# Shaping a minibinder for a Desulfosarcina fibronectin type-III domain

The surface this binder covers runs from a short helix, across a loop with exposed hydrophobic side chains, and onto neighbouring β-strands. It belongs to a fibronectin type-III domain-containing protein from Desulfosarcina.

Target sequence: MPPKAAPLPAVALTYRLDGASVQLQWEMASDLSNKQARQATFTIYRSRRDLSEGACDDCPLVFEKVTTQPFVQTGGNRFSSVETLDSGYGYAFKVRLEIRGQAGADSNTVRFEYPFVGQSSDKETP

Starting binder, 63 residues: NDNEDDYEVFEFEIVIDGKSYPRAGRLAKSIVAEMSPEELAEFRADMRAFARQQTEKLARAAQ

The predicted pose of the binder on its target:
Amino acid sequence: MPPKAAPLPAVALTYRLDGASVQLQWEMASDLSNKQARQATFTIYRSRRDLSEGACDDCPLVFEKVTTQPFVQTGGNRFSSVETLDSGYGYAFKVRLEIRGQAGADSNTVRFEYPFVGQSSDKETP
Amino acid sequence: NDNEDDYEVFEFEIVIDGKSYPRAGRLAKSIVAEMSPEELAEFRADMRAFARQQTEKLARAAQ
Repeated sequence: MPPKAAPLPAVALTYRLDGASVQLQWEMASDLSNKQARQATFTIYRSRRDLSEGACDDCPLVFEKVTTQPFVQTGGNRFSSVETLDSGYGYAFKVRLEIRGQAGADSNTVRFEYPFVGQSSDKETP
Repeated sequence: NDNEDDYEVFEFEIVIDGKSYPRAGRLAKSIVAEMSPEELAEFRADMRAFARQQTEKLARAAQ
């Protein structure tokens, strides 16, 4: 067997909107070794753009870390998280598997718009 | 396999819009068995911190 290195598995990300939240779900294509799993975390990255600024198809996505999640499974190699959304933004998310804090495989990027004029708290004007 | 007896279960809740969504974080028993006591304590602390952060994030967004 030529290489001994265990490459990090690919990560596939999907999403579902649920009210003012997005449920992110992802799956690793193969198992980590037990040693890798003990040292693994997921980092969820978000990019957002104010929709009122108009379309900018050529603008690069600027990602920020929004969640660091321990390596916990929902079943097999599947994982999930919930992220909150603010109205009026276009969103992109990706998930990165990290081993011992070293950057690992990025998932695909999911993108969607959340334009809904949301739950204003100014309904109390008596 | 998907045999649930092969997993150690770590329960927590995430609250979204006043609704409680129970979550169970799972980790294979073979992995847990290889953890030192310090590693396991750190993992449990990380789980509690994660659950707290998710709950606080969602509570803040609900305001």

Every structure and outcome here is computed, so the effects are plausible predictions that no experiment has checked.

At the start, the binder's second helix lays Phe43, Met47 and Phe50 around target Pro70. Its first helix meets target Asn34 and Arg38, and its second strand pairs with the backbone of target Gln73. Each step alters the best design so far, called the reference. Residues belong to the binder unless marked as the target's.

## Arg26Lys, Leu27Lys, Glu34Asp and Phe43Ile

What happens when Leu27Lys joins the milder Arg26Lys, Glu34Asp and Phe43Ile? Predicted binding is far weaker, and the binder cannot be placed reliably. In the reference, Leu27 and Phe43 cover target Pro70, Phe71 and Val72, while Glu34 pairs with target Arg38. Bringing charge to that hydrophobic patch while removing a ring may be costly, though no single change can be blamed.

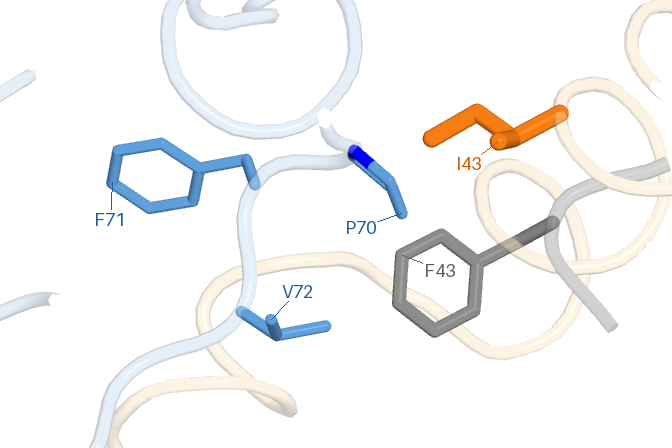
Phe43Ile overlaid on the reference pose, with the old side chain gray, the new one orange and target Pro70, Phe71 and Val72 blue. Dashes in these pictures mark polar contacts in a single prediction; the discussion ignores those that don't recur across predictions.

## Tyr7Arg, Ala24Leu, Ser30Asp and Phe50Ile

How does the design fare with Tyr7Arg, Ala24Leu, Ser30Asp and Phe50Ile? It is far inferior by the score, with no dependable pose. Tyr7 and Ala24 offer little contact in the reference, but Ser30 hydrogen-bonds to target Asn34, and Phe50 lies across target Thr67, Gln69 and Pro70. Isoleucine probably cannot span what that flat ring covers.

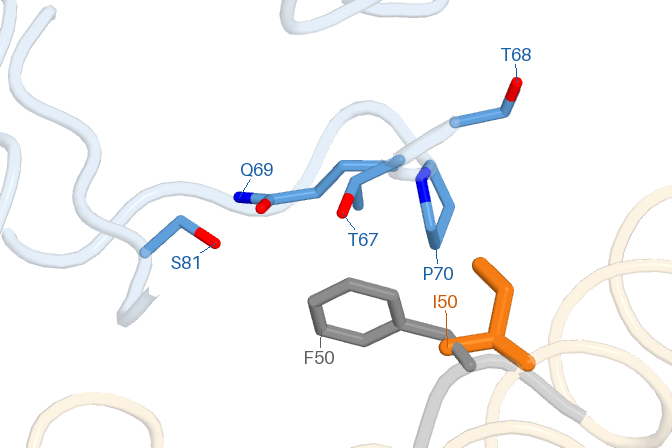
Phe50Ile overlaid on the reference pose, beside target Thr67, Gln69 and Pro70.

## Ala28Pro, Ser30Ala, Glu39Gln and Phe50Tyr

And if Phe50Tyr comes with Ala28Pro, Ser30Ala and Glu39Gln? The set is predicted to impair binding severely, leaving the pose uncertain. It removes the hydroxyl that bonds to target Asn34 and a charge that pairs with target Arg38, while proline may distort the second strand. Tyrosine itself therefore cannot be judged.

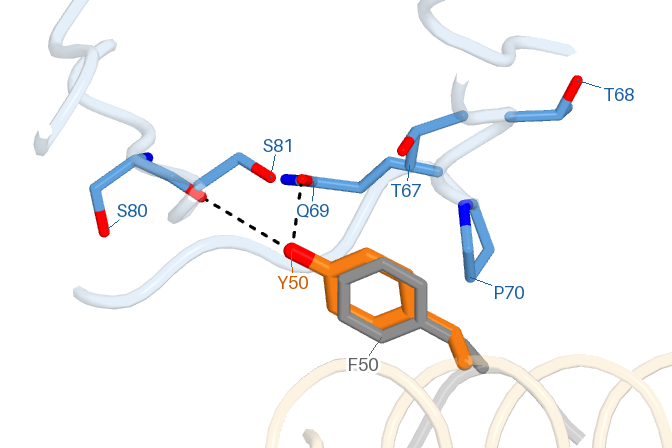
Phe50Tyr near target Thr67, Gln69, Pro70 and Ser81.

## Ser20Arg, Gly25Tyr, Leu27Ile and Ser30Glu

What follows from Ser20Arg, Gly25Tyr and Leu27Ile in the second strand, plus Ser30Glu in the first helix? Predicted binding is far stronger, and this becomes the reference.

Where glycine only grazes the target, Tyr25 rests on target Val72 and Thr74 and hydrogen-bonds to the backbone of target Ser80. Glu30 keeps the bond to target Asn34 and adds packing, Ile27 eases away from target Phe71, and Arg20 has no lasting contact. Elsewhere, Arg23 and Lys57 gain hydrogen bonds. Filling the space beside the loop is a plausible explanation, although tyrosine is not tested alone.

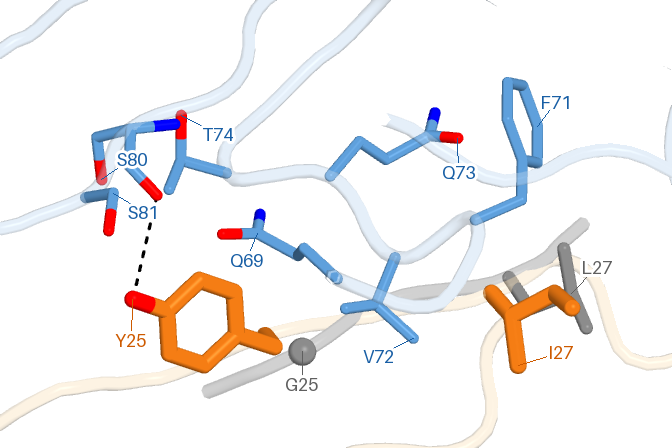
Gly25Tyr and Leu27Ile with target Phe71, Val72, Thr74 and Ser80.

## Glu11Arg and Ala28Lys

What does extra positive charge on the strands, from Glu11Arg and Ala28Lys, do? It is predicted to improve binding, and both changes carry forward. Neither position holds a steady contact before or after. Lys57 and Ala61 gain packing on target Glu83 and Ala20, respectively, while several hydrogen bonds disappear, so the contacts give no clear explanation.

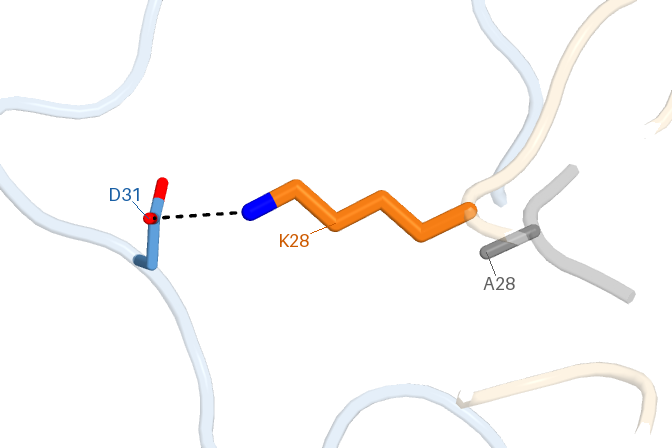
Ala28Lys with target Asp31.

## Arg26Ser and Phe43Ile

Where do two smaller side chains, from Arg26Ser and Phe43Ile, leave the design? Far inferior to the reference by the score. Ser26 preserves the backbone bond to target Gln73, but Ile43 loses target Val72 and only brushes target Pro70. The missing aromatic surface seems the likelier cause, and fits the earlier step containing Phe43Ile.

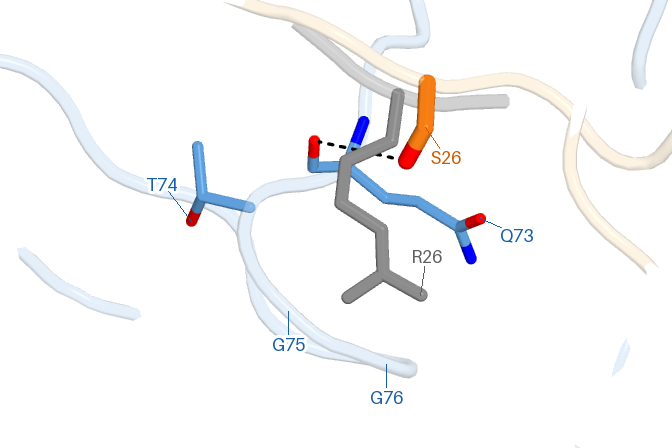
Arg26Ser beside target Gln73, Thr74, Gly75 and Gly76.

## Tyr25Gly, Ile27Leu, Lys28Ala and Glu30Ser

What if Tyr25Gly, Ile27Leu, Lys28Ala and Glu30Ser restore four starting residues? Predicted binding becomes much weaker. Leu27 regains target Phe71, Ala28 bonds through its backbone to target Gln73, and Ser30 trades packing for a hydrogen bond at target Asn34. These gains apparently cannot offset the losses, most visibly the tyrosine ring on target Val72.

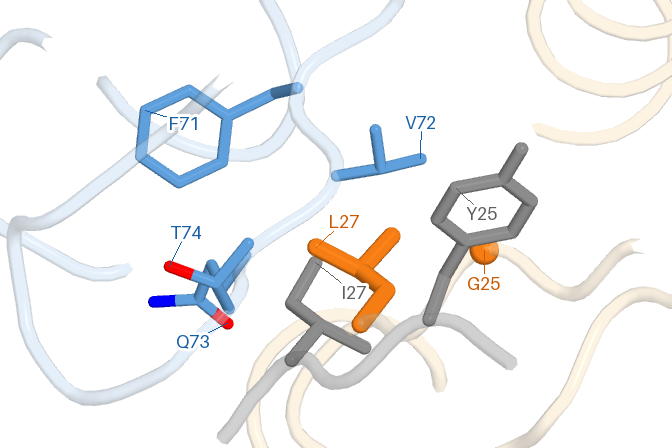
Tyr25Gly and Ile27Leu along target Phe71 to Thr74.

## Arg26Met, Ile31Met, Glu34Pro and Gln53Val

How does the binder respond to Arg26Met, Ile31Met, Glu34Pro and Gln53Val? Its predicted binding is far weaker, and no trustworthy pose emerges. In the reference, Ile31 and Glu34 both engage target Asn34 and Arg38, Arg26 binds through its backbone, and Gln53 hardly reaches the target. Proline removes a salt bridge and may disrupt the first helix, making it a leading suspect.

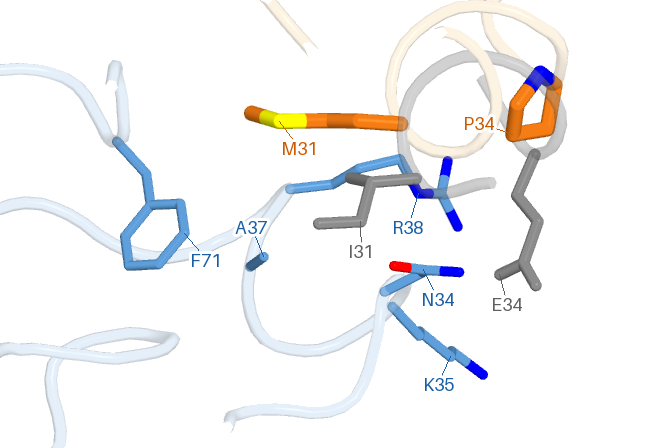
Ile31Met and Glu34Pro with target Asn34, Ala37 and Arg38.

## Phe50Thr and Gln54Glu

What comes of Phe50Thr and Gln54Glu, a turn apart on the second helix? They are predicted to impair binding greatly, and the binder's placement becomes unclear. Threonine lacks the broad ring that covers target Thr67, Gln69 and Pro70. Gln54 hydrogen-bonds to target Ser81 and the backbone of target Val82, a role that charged glutamate, unable to donate such bonds, may fill poorly.

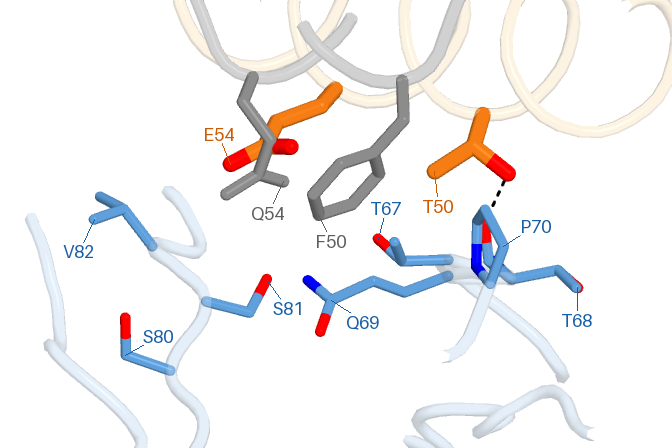
Phe50Thr and Gln54Glu with target Thr67, Pro70, Ser81 and Val82.

## Phe43Tyr and Phe50Gly

Suppose Phe43Tyr adds a hydroxyl and Phe50Gly removes a side chain: what then? The variant is far inferior by the score and has no reliable pose. Both phenylalanines normally flank target Pro70. Glycine gives up that packing and tends to loosen helices, which could account for the result whatever tyrosine does.

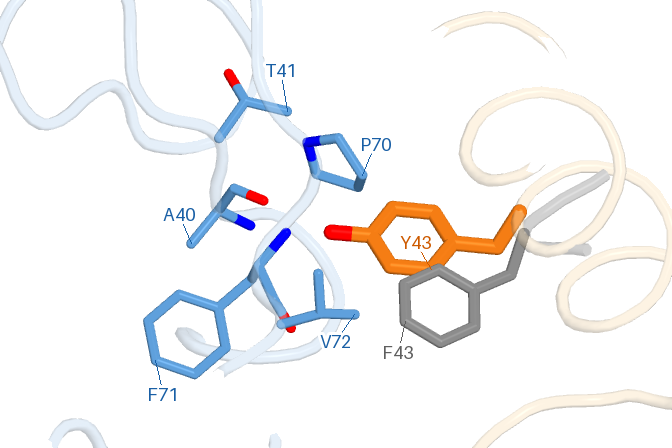
Phe43Tyr overlaid on the reference pose, near target Pro70, Phe71 and Val72.

## Lys19Glu and Ala59Leu

What is the effect of Lys19Glu in the second strand and Ala59Leu in the second helix? The pair is superior by the score and makes the new reference. Neither position touches the target steadily, before or after. Lys57 loses its packing on target Thr84, but Asp2 now meets target Gly75, bonds to the backbone of target Gly76 and forms a salt bridge with target Arg78. The benefit may be indirect, by a route the contacts do not reveal.

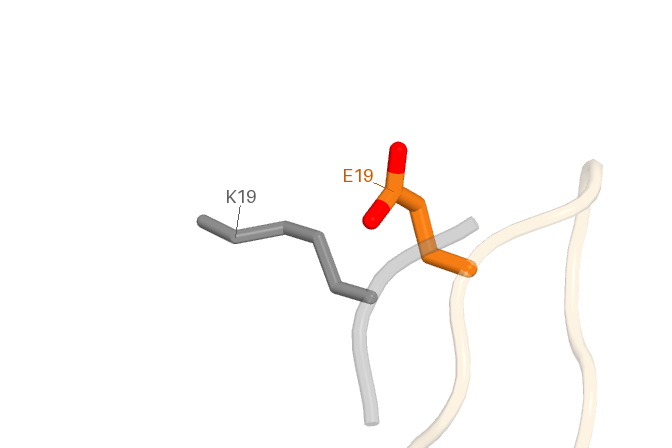
Lys19Glu, with no target residue near enough to draw.

## Tyr7Leu and Glu34Tyr

What happens when Tyr7Leu removes one tyrosine and Glu34Tyr adds another? Predicted binding is weaker. Leu7 only skims target Gln73 and loses the bond to the backbone of target Gly76. Tyr34 still leans on target Asn34 but gives up the hydrogen bond there and the salt bridge to target Arg38. Asp2 also disengages, and a new bridge from Lys28 to target Asp31 apparently cannot compensate.

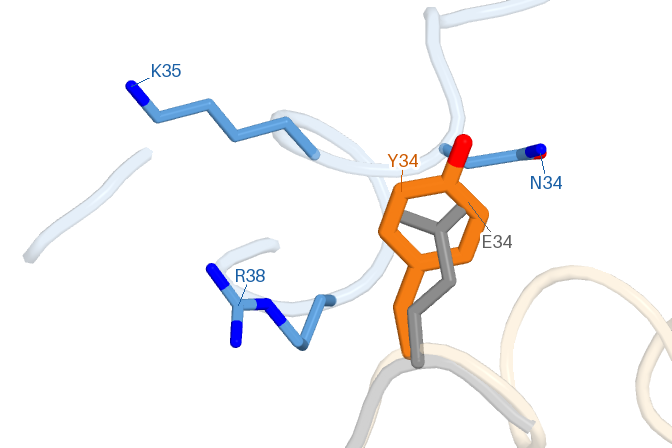
Glu34Tyr with target Asn34, Lys35 and Arg38.

## Asp2Arg, Lys28Thr, Leu58Met and Ala61Leu

How do Asp2Arg, Lys28Thr, Leu58Met and Ala61Leu act together? They are predicted to impair binding markedly. Arg2 loses all the aspartate's contacts, perhaps repelled by target Arg78, and Met58 leaves target Val82. Thr28 keeps the backbone bond to target Gln73, while Leu61 exchanges target Ser21 for target Thr84. Losses at both ends of the binder probably contribute.

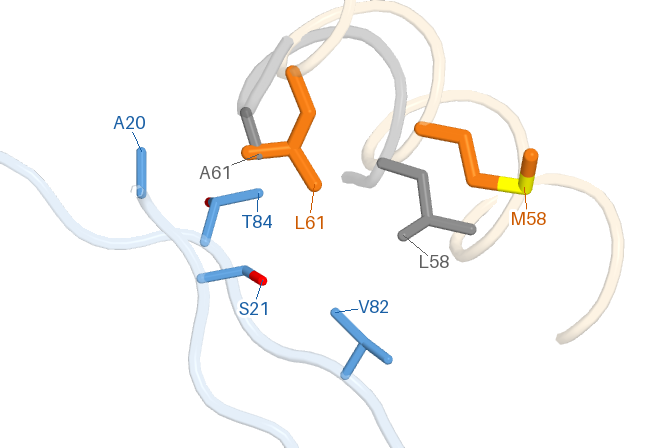
Ala61Leu and Leu58Met with target Ala20, Ser21, Val82 and Thr84.

## Asp2Glu and Arg26Pro

What about a longer acid, Asp2Glu, combined with Arg26Pro in the second strand? The result is inferior by the score. Glu2 holds no steady contact despite keeping the charge, hinting that length matters too. Pro26 retains the backbone bond to target Gln73, presumably through its carbonyl, but loses arginine's bond to the backbone of target Thr74.

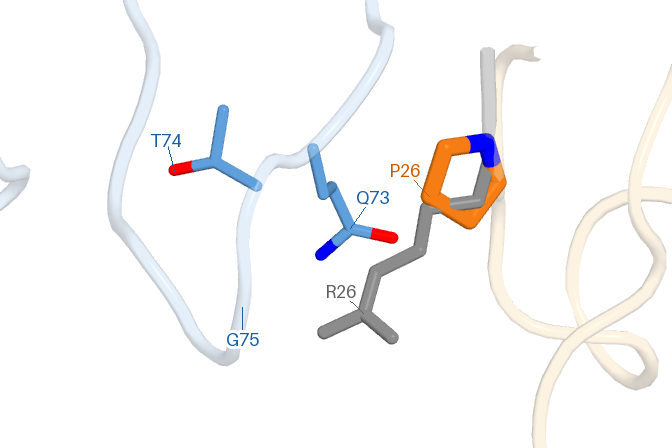
Arg26Pro beside target Gln73, Thr74 and Gly75.

## Ile31Leu and Met35Ala

How do the nonpolar changes Ile31Leu and Met35Ala fare opposite the target's helix? They weaken predicted binding. Leu31 keeps target Ala37 and Arg38 but loses target Asn34 and Phe71, and Ala35 scarcely reaches target Arg38. Ile27 also slips off target Phe71, suggesting that this patch depends on shape as well as hydrophobicity.

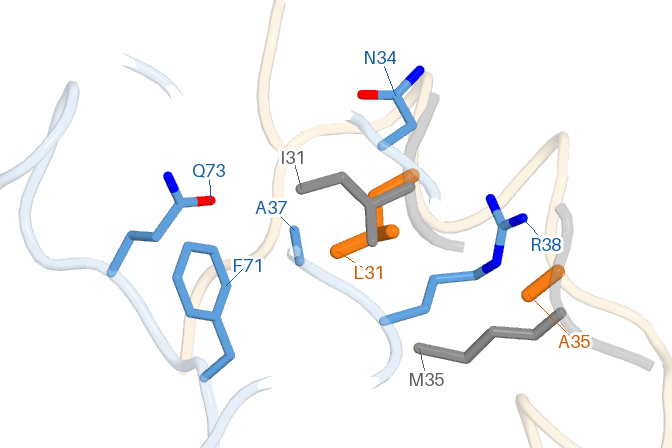
Ile31Leu and Met35Ala with target Asn34, Ala37, Arg38 and Phe71.

## Asp2Gln and Ala61Tyr

What do Asp2Gln and Ala61Tyr do at opposite ends of the chain? They make predicted binding far weaker. Neutral Gln2 loses target Gly75, Gly76 and Arg78, and bulky Tyr61 keeps target Ala20 but not target Ser21. Contacts with target Gln73 and Phe71 also thin out, and new ones from Lys28, Gln53 and Lys57 seem insufficient to replace them.

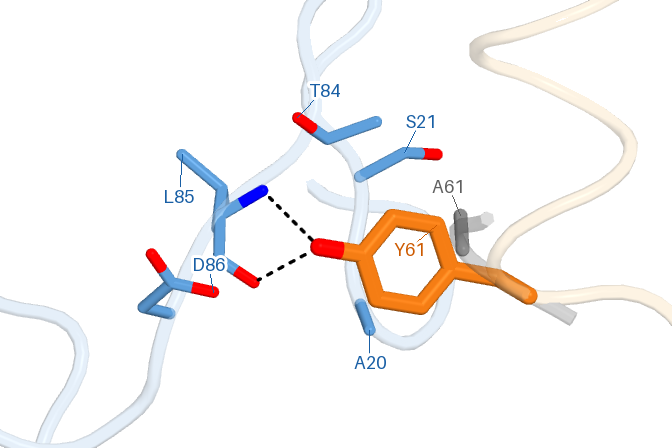
Ala61Tyr with target Ala20, Ser21, Thr84 and Asp86.

## What this target wants

The best design is the reference reached with Lys19Glu and Ala59Leu, which also carries Glu11Arg, Ser20Arg, Gly25Tyr, Leu27Ile, Ala28Lys and Ser30Glu. Its predicted binding is far stronger than the starting binder's, and its interface is modelled with confidence.

Final sequence: NDNEDDYEVFRFEIVIDGERYPRAYRIKKEIVAEMSPEELAEFRADMRAFARQQTEKLLRAAQ

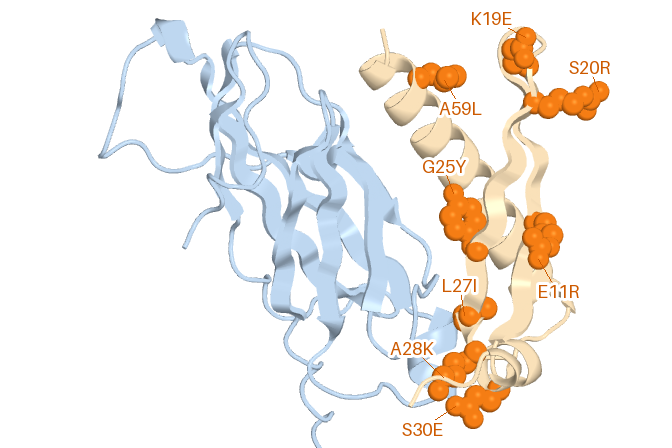
The final complex, with the target pale blue, the binder pale orange and side chains that differ from the start as orange spheres.

Because changes come in groups, preferences at single positions remain inferences. At the centre, the predictions favor broad hydrophobic cover of target Pro70, Phe71 and Val72, from aromatic Tyr25, Phe43 and Phe50 supported by Ile27 and Met47. Beside them, target Gln73 takes backbone bonds from positions 26 and 28 and packing from Tyr7.

Around this centre, they favor matched charges and close fit. Acidic Glu34 and Glu39 pair with target Arg38, against which nonpolar Ile31 and Met35 rest. Short, acidic Asp2 meets target Arg78, while basic Lys57 and Arg60 meet target Glu83 and Asp86. The amide of Gln54 and the aliphatic Leu58 hold target Val82.

The predictions disfavor combinations that shrink the central rings, remove or lengthen the paired acids, put proline into the contacting strand or helix, or enlarge Ala61.